User: How does a nanobody grip a largely helical surface where acidic side chains lie among small nonpolar ones? The target is a MarR family transcriptional regulator/GNAT acetyltransferase from Sandaracinus amylolyticus, possibly just one domain.

Target: MTTSTTTVPTGERDALRLRASLQRVVRLSGALEPDRTACGLDLSPSHAHALMLLASAPERSLAPRDLAGALGLDKSSATRLVQRMTDAGHLEAARDAENARFVRLALTAKGARAARTVERASLERHARLVAAIPRRERARVLGAIEILAEAMAAVPPGGEG

Starting binder: QVQLVETGGGLVQPGGSLRLSCAASGFISLEHYMGWARQVPGKGLEWVSYISSFGLTRYQDSVKGRFTISRDNAKSTVYLQMNSLKPEDTAVYYCATFLLLRGGRLLLMSWGQGTQVTVSS

Backbone model:
Amino acid sequence: MTTSTTTVPTGERDALRLRASLQRVVRLSGALEPDRTACGLDLSPSHAHALMLLASAPERSLAPRDLAGALGLDKSSATRLVQRMTDAGHLEAARDAENARFVRLALTAKGARAARTVERASLERHARLVAAIPRRERARVLGAIEILAEAMAAVPPGGEG
Amino acid sequence: QVQLVETGGGLVQPGGSLRLSCAASGFISLEHYMGWARQVPGKGLEWVSYISSFGLTRYQDSVKGRFTISRDNAKSTVYLQMNSLKPEDTAVYYCATFLLLRGGRLLLMSWGQGTQVTVSS
């Protein structure tokens, strides 16, 4: 005879565990800090990510819609980010806005240098984090994160949660 | 920056097979997926297949069951095995990298010069 603990269905239990784990990661990352600087350049995290993304894009440029989509930003947030990057001298428009097909956001030489600084600082920080993971677990952690990211791309944004 | 070089194209009869290879050099962000796109004459560029760095694969419906993507991370090489080829598969095939976006969309980040695949009698 086994005592029946009221069990959470396996899928519900996994959802609760995932939520708890993600909430912990977010708190420990500092992502809830409104004025967080991520890279030692006095740049917001979205500004730093945009620099690295553009640096890896063809001709170091993207259409505004593609930049917004890649960063997961709505139009107003993307517009504000683009303005801040332009004001910092990191971005320029590659073509006339008269024809939207030809409007691209390109890194300036200053922006490309900033992107290299961000990349170096980001790599150094993540290397320290990896070093804190037990060596035998590193491949499993990295693989799990990749699977999670693909699952997140496949589901609707969490606006209902 | 990134250079992607495709090989393995050619002329083949319907029902035949080809294996495409893509050698990558330079820096590819690990955030990007690698795979294949094709340009069918008179049509736009369409994705065909992609593979993640840990081996998760995706295929366009029109090629599922006939094409198999694989990768060799040590050699930075991606392969597309194409079986049961049809005249509709005639296209220039490009090795490409993709960024996966919300809703399952793919943003094409880089691509090679392409290799011609022709399926005809």

Model: It must give the acids polar partners while covering the nonpolar surface between them. All structures and outcomes here are computed predictions, not laboratory measurements. Numbering runs sequentially along each chain, without an antibody scheme. Each trial modifies the parent, the best design so far.

User: The binder's Y33 in CDR1 rests on target E150, and its L100 in CDR3 on E150 and A153. Tell me plainly whether Y to E at position 33 with L to P at position 100 helps or harms binding.

Model: It is predicted to harm it, and no reliable pose emerges. Glutamate may repel target E150, and proline may distort CDR3, but either could be responsible.

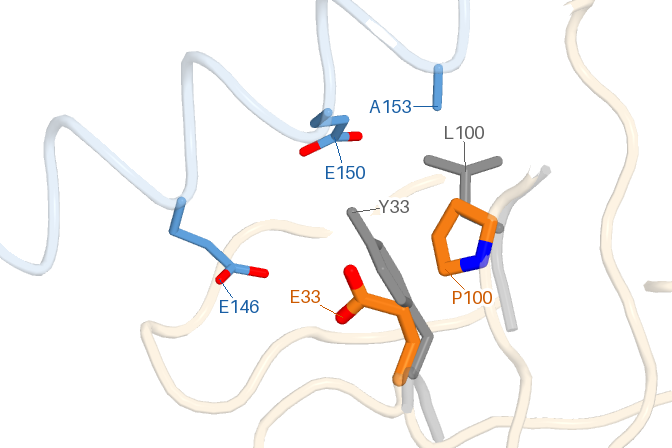
Y to E at position 33 and L to P at position 100 near target E146, E150 and A153, with old side chains gray, new ones orange and target residues blue. Dashes in these pictures mark polar contacts in a single prediction; some don't hold up in repeat predictions, and the text doesn't count them.

User: Is Y to T at position 33 alone, removing the ring from target E150, likely to strengthen binding?

Model: No, the prediction is neutral. T33 makes no lasting contact, but binder E31 gains a hydrogen bond to target H49, and binder L56 shifts from E150 to E146 and I147. The ring seems dispensable.

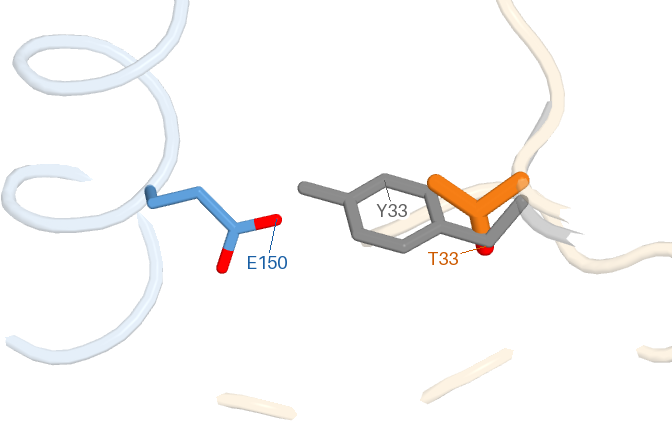
T replacing Y at position 33, with target E150.

User: In CDR3, G104 hydrogen-bonds backbone to backbone with target A153. Can you tell me whether G to N at position 104 with Y to V at position 33 damages the interface?

Model: No, binding is expected to hold. N104 keeps that bond and adds contact with target A154. Valine behaves like threonine, leaving E150 with the same shifts nearby.

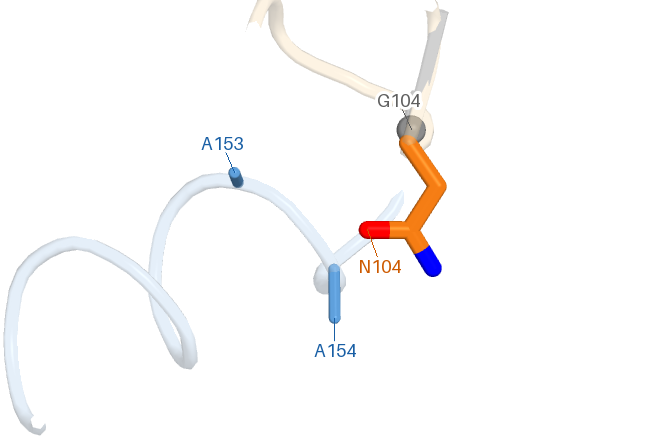
N replacing G at position 104, with target A153 and A154.

User: In CDR2, Y50 grazes target E150 and S52 hydrogen-bonds to target E146. Would Y to F at position 50 with S to D at position 52 compromise the hold?

Model: Yes, the predicted loss is large, with no dependable pose. Aspartate puts negative charge beside E146, a plausible cause, though the lost tyrosine hydroxyl may also matter.

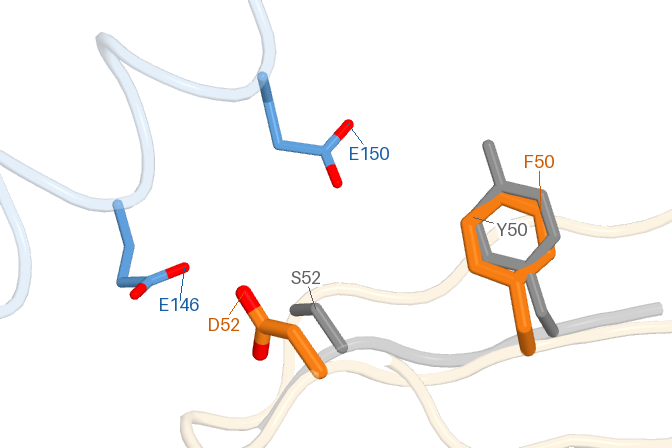
F replacing Y at position 50 and D replacing S at position 52, with target E146 and E150.

User: F54 in CDR2 lies against target E146 and I147, while L108 in CDR3 has no stable contact. Does F to S at position 54 with L to P at position 108 help or harm?

Model: Neither, really, by prediction. The S54 backbone hydrogen-bonds to E146 and binder L56 picks up I147, perhaps compensating for the ring. P108 stays off the target.

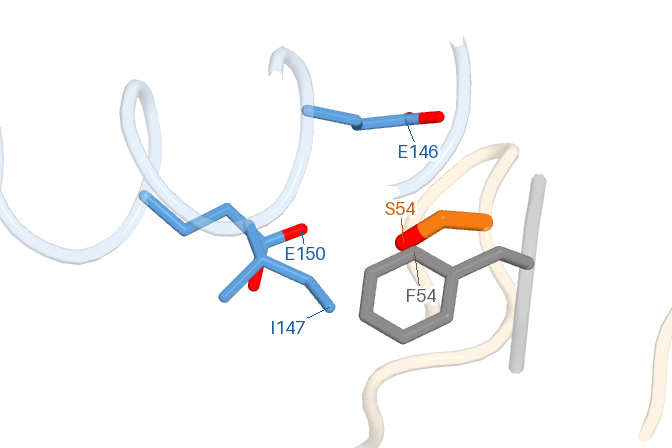
S replacing F at position 54, with target E146, I147 and E150.

User: G104 offers only its backbone bond to target A153. Is G to R at position 104 likely to strengthen binding?

Model: Yes, it is predicted to, and this becomes the parent. R104 keeps the bond and leans on target A154, while binder Y33 gains a hydrogen bond to E150 and Y50 packs against that acid. A long side chain probably adds coverage and steadies the loop.

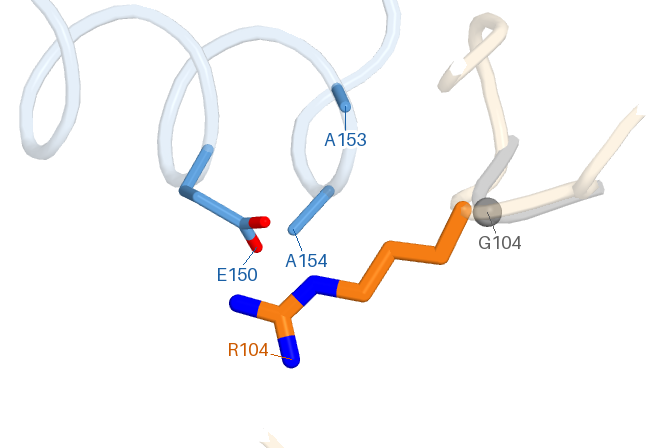
R replacing G at position 104, with target E150, A153 and A154.

User: Neighbouring G103 also bonds to the backbone of target A153. Does G to Y at position 103 damage the interface?

Model: No, predicted binding holds steady. Y103 keeps the bond, covers target P156 and P157, and hydrogen-bonds to E160. These additions bring no clear gain, so the parent stays.

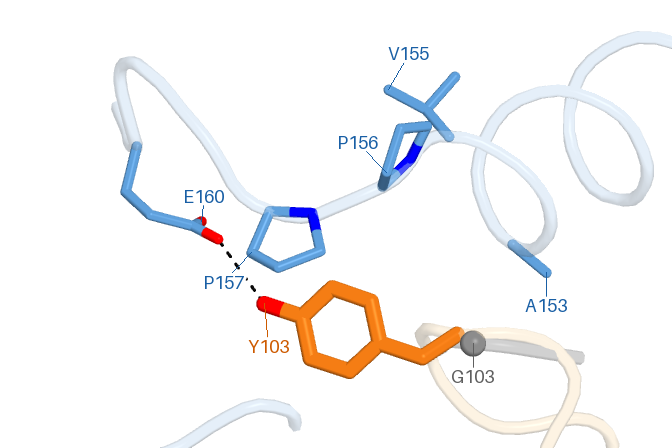
Y replacing G at position 103, with target A153, P156, P157 and E160.

User: Binder F54 now touches target L142 and E146, and binder L56 touches I147 and E150. Would F to K at position 54 with L to N at position 56 compromise the hold?

Model: Yes, the modelled hold weakens. K54 retains only E146, and N56 hydrogen-bonds to E150 but leaves I147. Binder Y50 loses E150, and binder H32 loses its bond to target S56. Since position 54 tolerates serine, the missing leucine is the likelier cause.

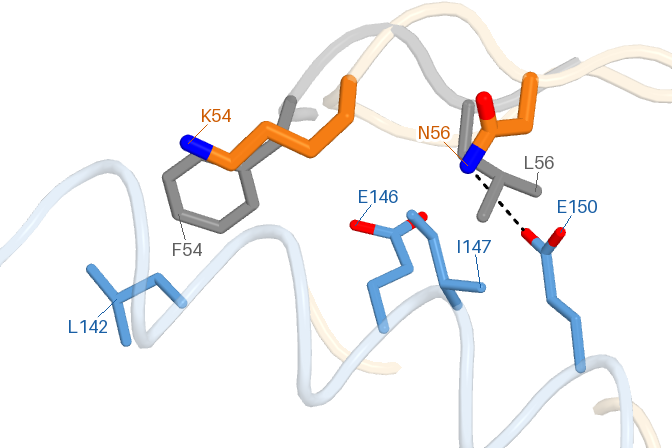
K replacing F at position 54 and N replacing L at position 56, with target L142, E146, I147 and E150.

User: Tell me plainly whether F to Y at position 54, on target L142 and E146, helps or harms.

Model: Neither, in the prediction. Y54 keeps both and adds target G143, while binder R104 forms a salt bridge with E150. The shared ring probably does much the same job.

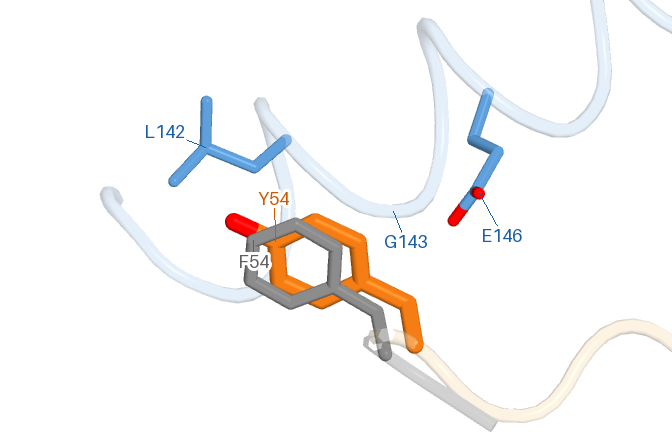
Y replacing F at position 54, with target L142, G143 and E146.

User: R104 bonds to target A153 and rests on A154. Is R to L at position 104 likely to strengthen binding?

Model: No, it is predicted to be neutral. Leucine keeps the backbone bond and covers both alanines, though binder Y50 stops packing against E150. This suggests arginine's hydrocarbon stem matters more than its charge.

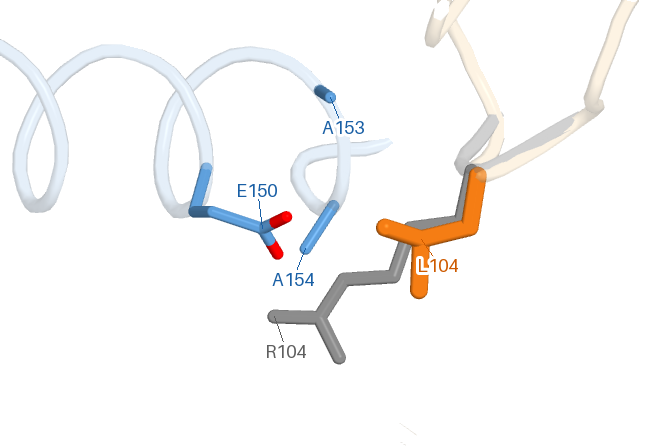
L replacing R at position 104, with target E150, A153 and A154.

User: Binder L56 covers target I147 and E150, and L101 in CDR3 covers target G69 and A70. Does L to S at position 56 with L to Y at position 101 damage the interface?

Model: Yes, predicted binding suffers. Y101 keeps both partners, but the new serine only brushes E150, and binder Y50 and H32 again lose contacts. Gains by binder L107 on target L62 and binder M109 on target S56 don't compensate. A polar residue at binder position 56 is again suspect, though not isolated.

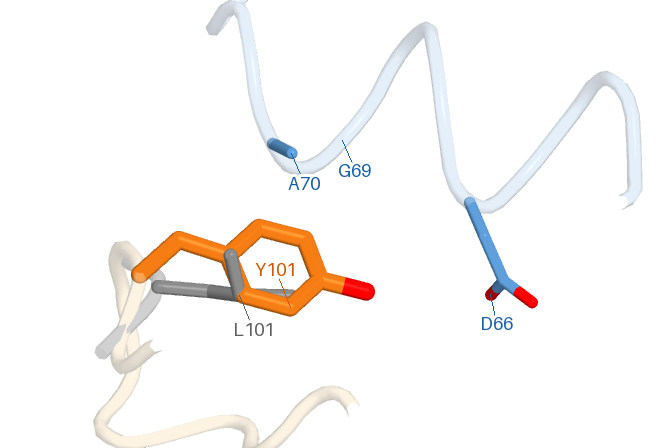
Y replacing L at position 101, with target D66, G69 and A70.

User: L100 sits on target E150 and A153, and R104 on A153 and A154. Would L to W at position 100 with R to W at position 104 compromise the hold?

Model: Yes, it is expected to loosen. W104 keeps the backbone bond and covers both alanines, but W100 hardly reaches A153. Binder L99 leaves target A70, and binder Y33 loses its bond to E150. Tryptophan may be too bulky at position 100.

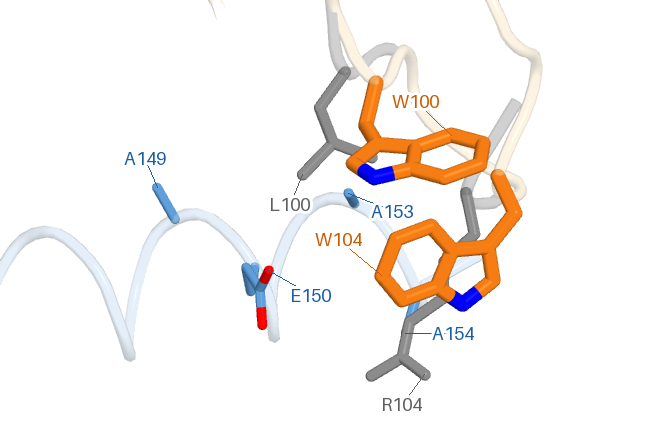
W replacing L at position 100 and R at position 104, with target A149, E150, A153 and A154.

User: S53 in CDR2 skims target E146, and G103 has its backbone bond to A153. Does S to N at position 53 with G to Y at position 103 help or harm?

Model: It helps in the prediction, and both carry forward into the new parent. Y103 covers target P156 and P157. N53 still only skims E146, but the binder's F54 backbone now bonds to that acid. Since Y103 alone is neutral, asparagine probably contributes, perhaps by shaping CDR2.

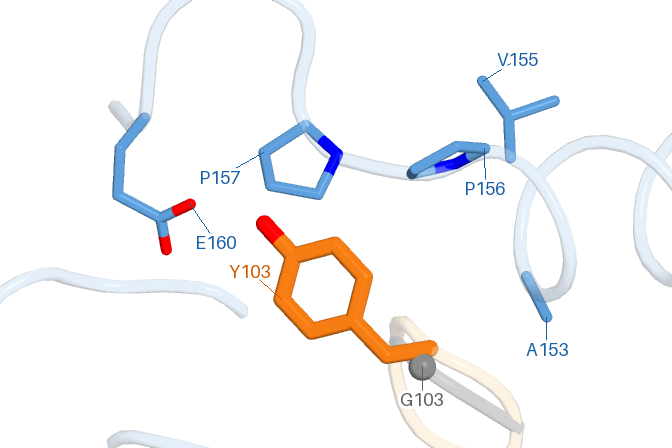
Y replacing G at position 103, with target A153, P156 and P157.

User: F54 now touches target L142, G143 and E146. Is F to Y at position 54 likely to strengthen binding in this parent?

Model: No, the prediction is again neutral. Y54 covers the same residues without the backbone bond, and binder R58 gains packing against E150. The hydroxyl seems to add little.

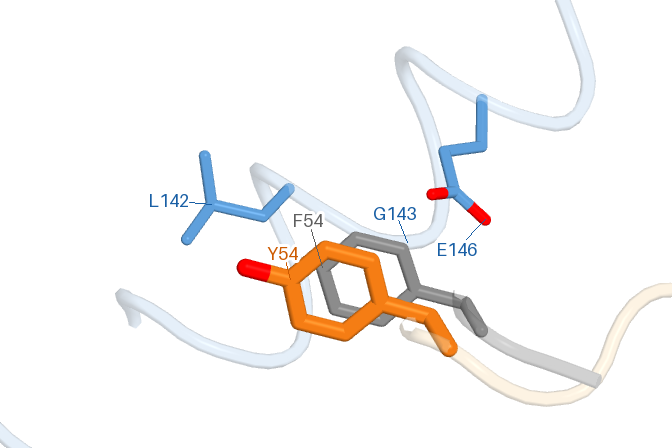
Y replacing F at position 54, with target L142, G143 and E146.

User: S52 bonds to and rests against target E146, Y103 covers P156 and P157, and L107 in CDR3 touches D66. Do S to N at position 52, Y to M at position 103 and L to I at position 107 together damage the interface?

Model: Yes, binding is predicted to suffer. All three keep their partners, but N52 no longer packs against E146, and binder F54 loses its backbone bond there, although Y33 gains a hydrogen bond to it. Binder R105 pairs with target D66 while nearing the like-charged R65. No single replacement can be blamed.

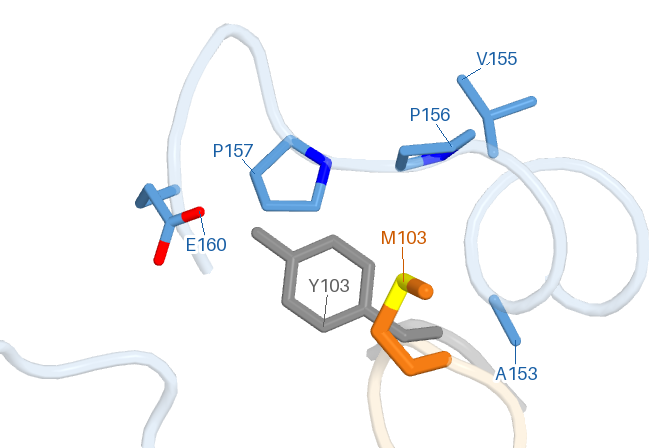
M replacing Y at position 103, with target A153, P156 and P157.

User: N53 skims target E146, and R104 contacts A153 and A154. Would reverting N to S at position 53 and R to G at position 104 compromise the hold?

Model: Yes, the predicted hold weakens greatly. Glycine keeps the A153 bond but uncovers A154, and binder F54 loses its bond to E146. The earlier design with S53, Y103 and R104 fares better, so losing arginine probably explains much of the drop.

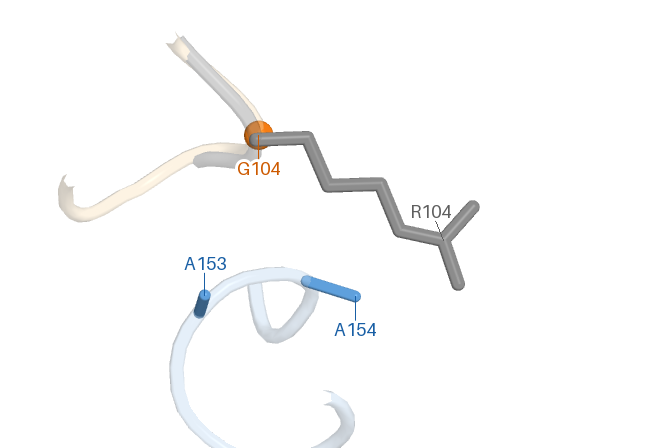
G replacing R at position 104, with target A153 and A154.

User: L30 in CDR1 and L108 have no stable contacts, while F54 touches target L142, G143 and E146. Does combining L to Y at position 30, F to S at position 54 and L to M at position 108 help or harm?

Model: It is predicted to help, and all three carry forward. S54 gives up the ring's packing but hydrogen-bonds to E146 through both backbone and side chain, and binder R102 gains contact with target P157. Y30 and M108 stay off the target. Serine suits the acid, but its earlier trial is neutral, so credit remains uncertain.

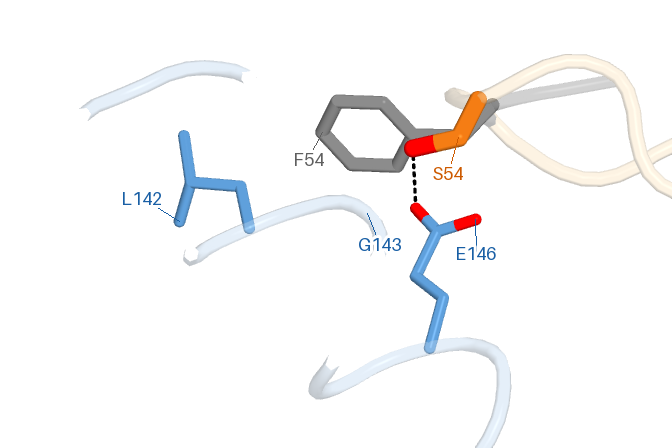
S replacing F at position 54, with target L142, G143 and E146.

User: Which design comes out best overall?

Model: That last one, carrying Y30, N53, S54, Y103, R104 and M108. Its predicted binding is far better than the start's, with a confidently modelled interface.

Final binder: QVQLVETGGGLVQPGGSLRLSCAASGFISYEHYMGWARQVPGKGLEWVSYISNSGLTRYQDSVKGRFTISRDNAKSTVYLQMNSLKPEDTAVYYCATFLLLRYRRLLMMSWGQGTQVTVSS

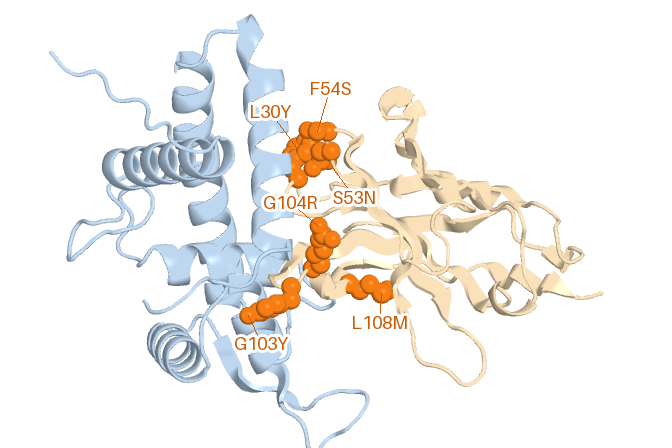
The final complex, target pale blue and binder pale orange, with side chains that differ from the start as orange spheres.

User: What does this target want from a binder?

Model: The predictions favor hydrogen-bond donors and positive charge around its acids: binder S52 and S54 at E146, and Y50 and R58 at E150. N53 may support that loop, while binder L56 provides nonpolar cover for target I147.

In CDR3, they favor backbone bonds from positions 103 and 104 to target A153, with arginine or leucine at 104 covering A154, and Y103 beside P156. Binder L100 fits against E150 and A153, and L99 and L101 cover the G69 and A70 patch. Binder L107, M109 and W111 extend the contact to target D66, A57 and P58. Positions 33 and 54 accept several side chains.

They disfavor returning to glycine at binder position 104. On less certain evidence from combined replacements, they also disfavor acids at 33 or 52, small polar residues at 56, and proline or tryptophan at 100.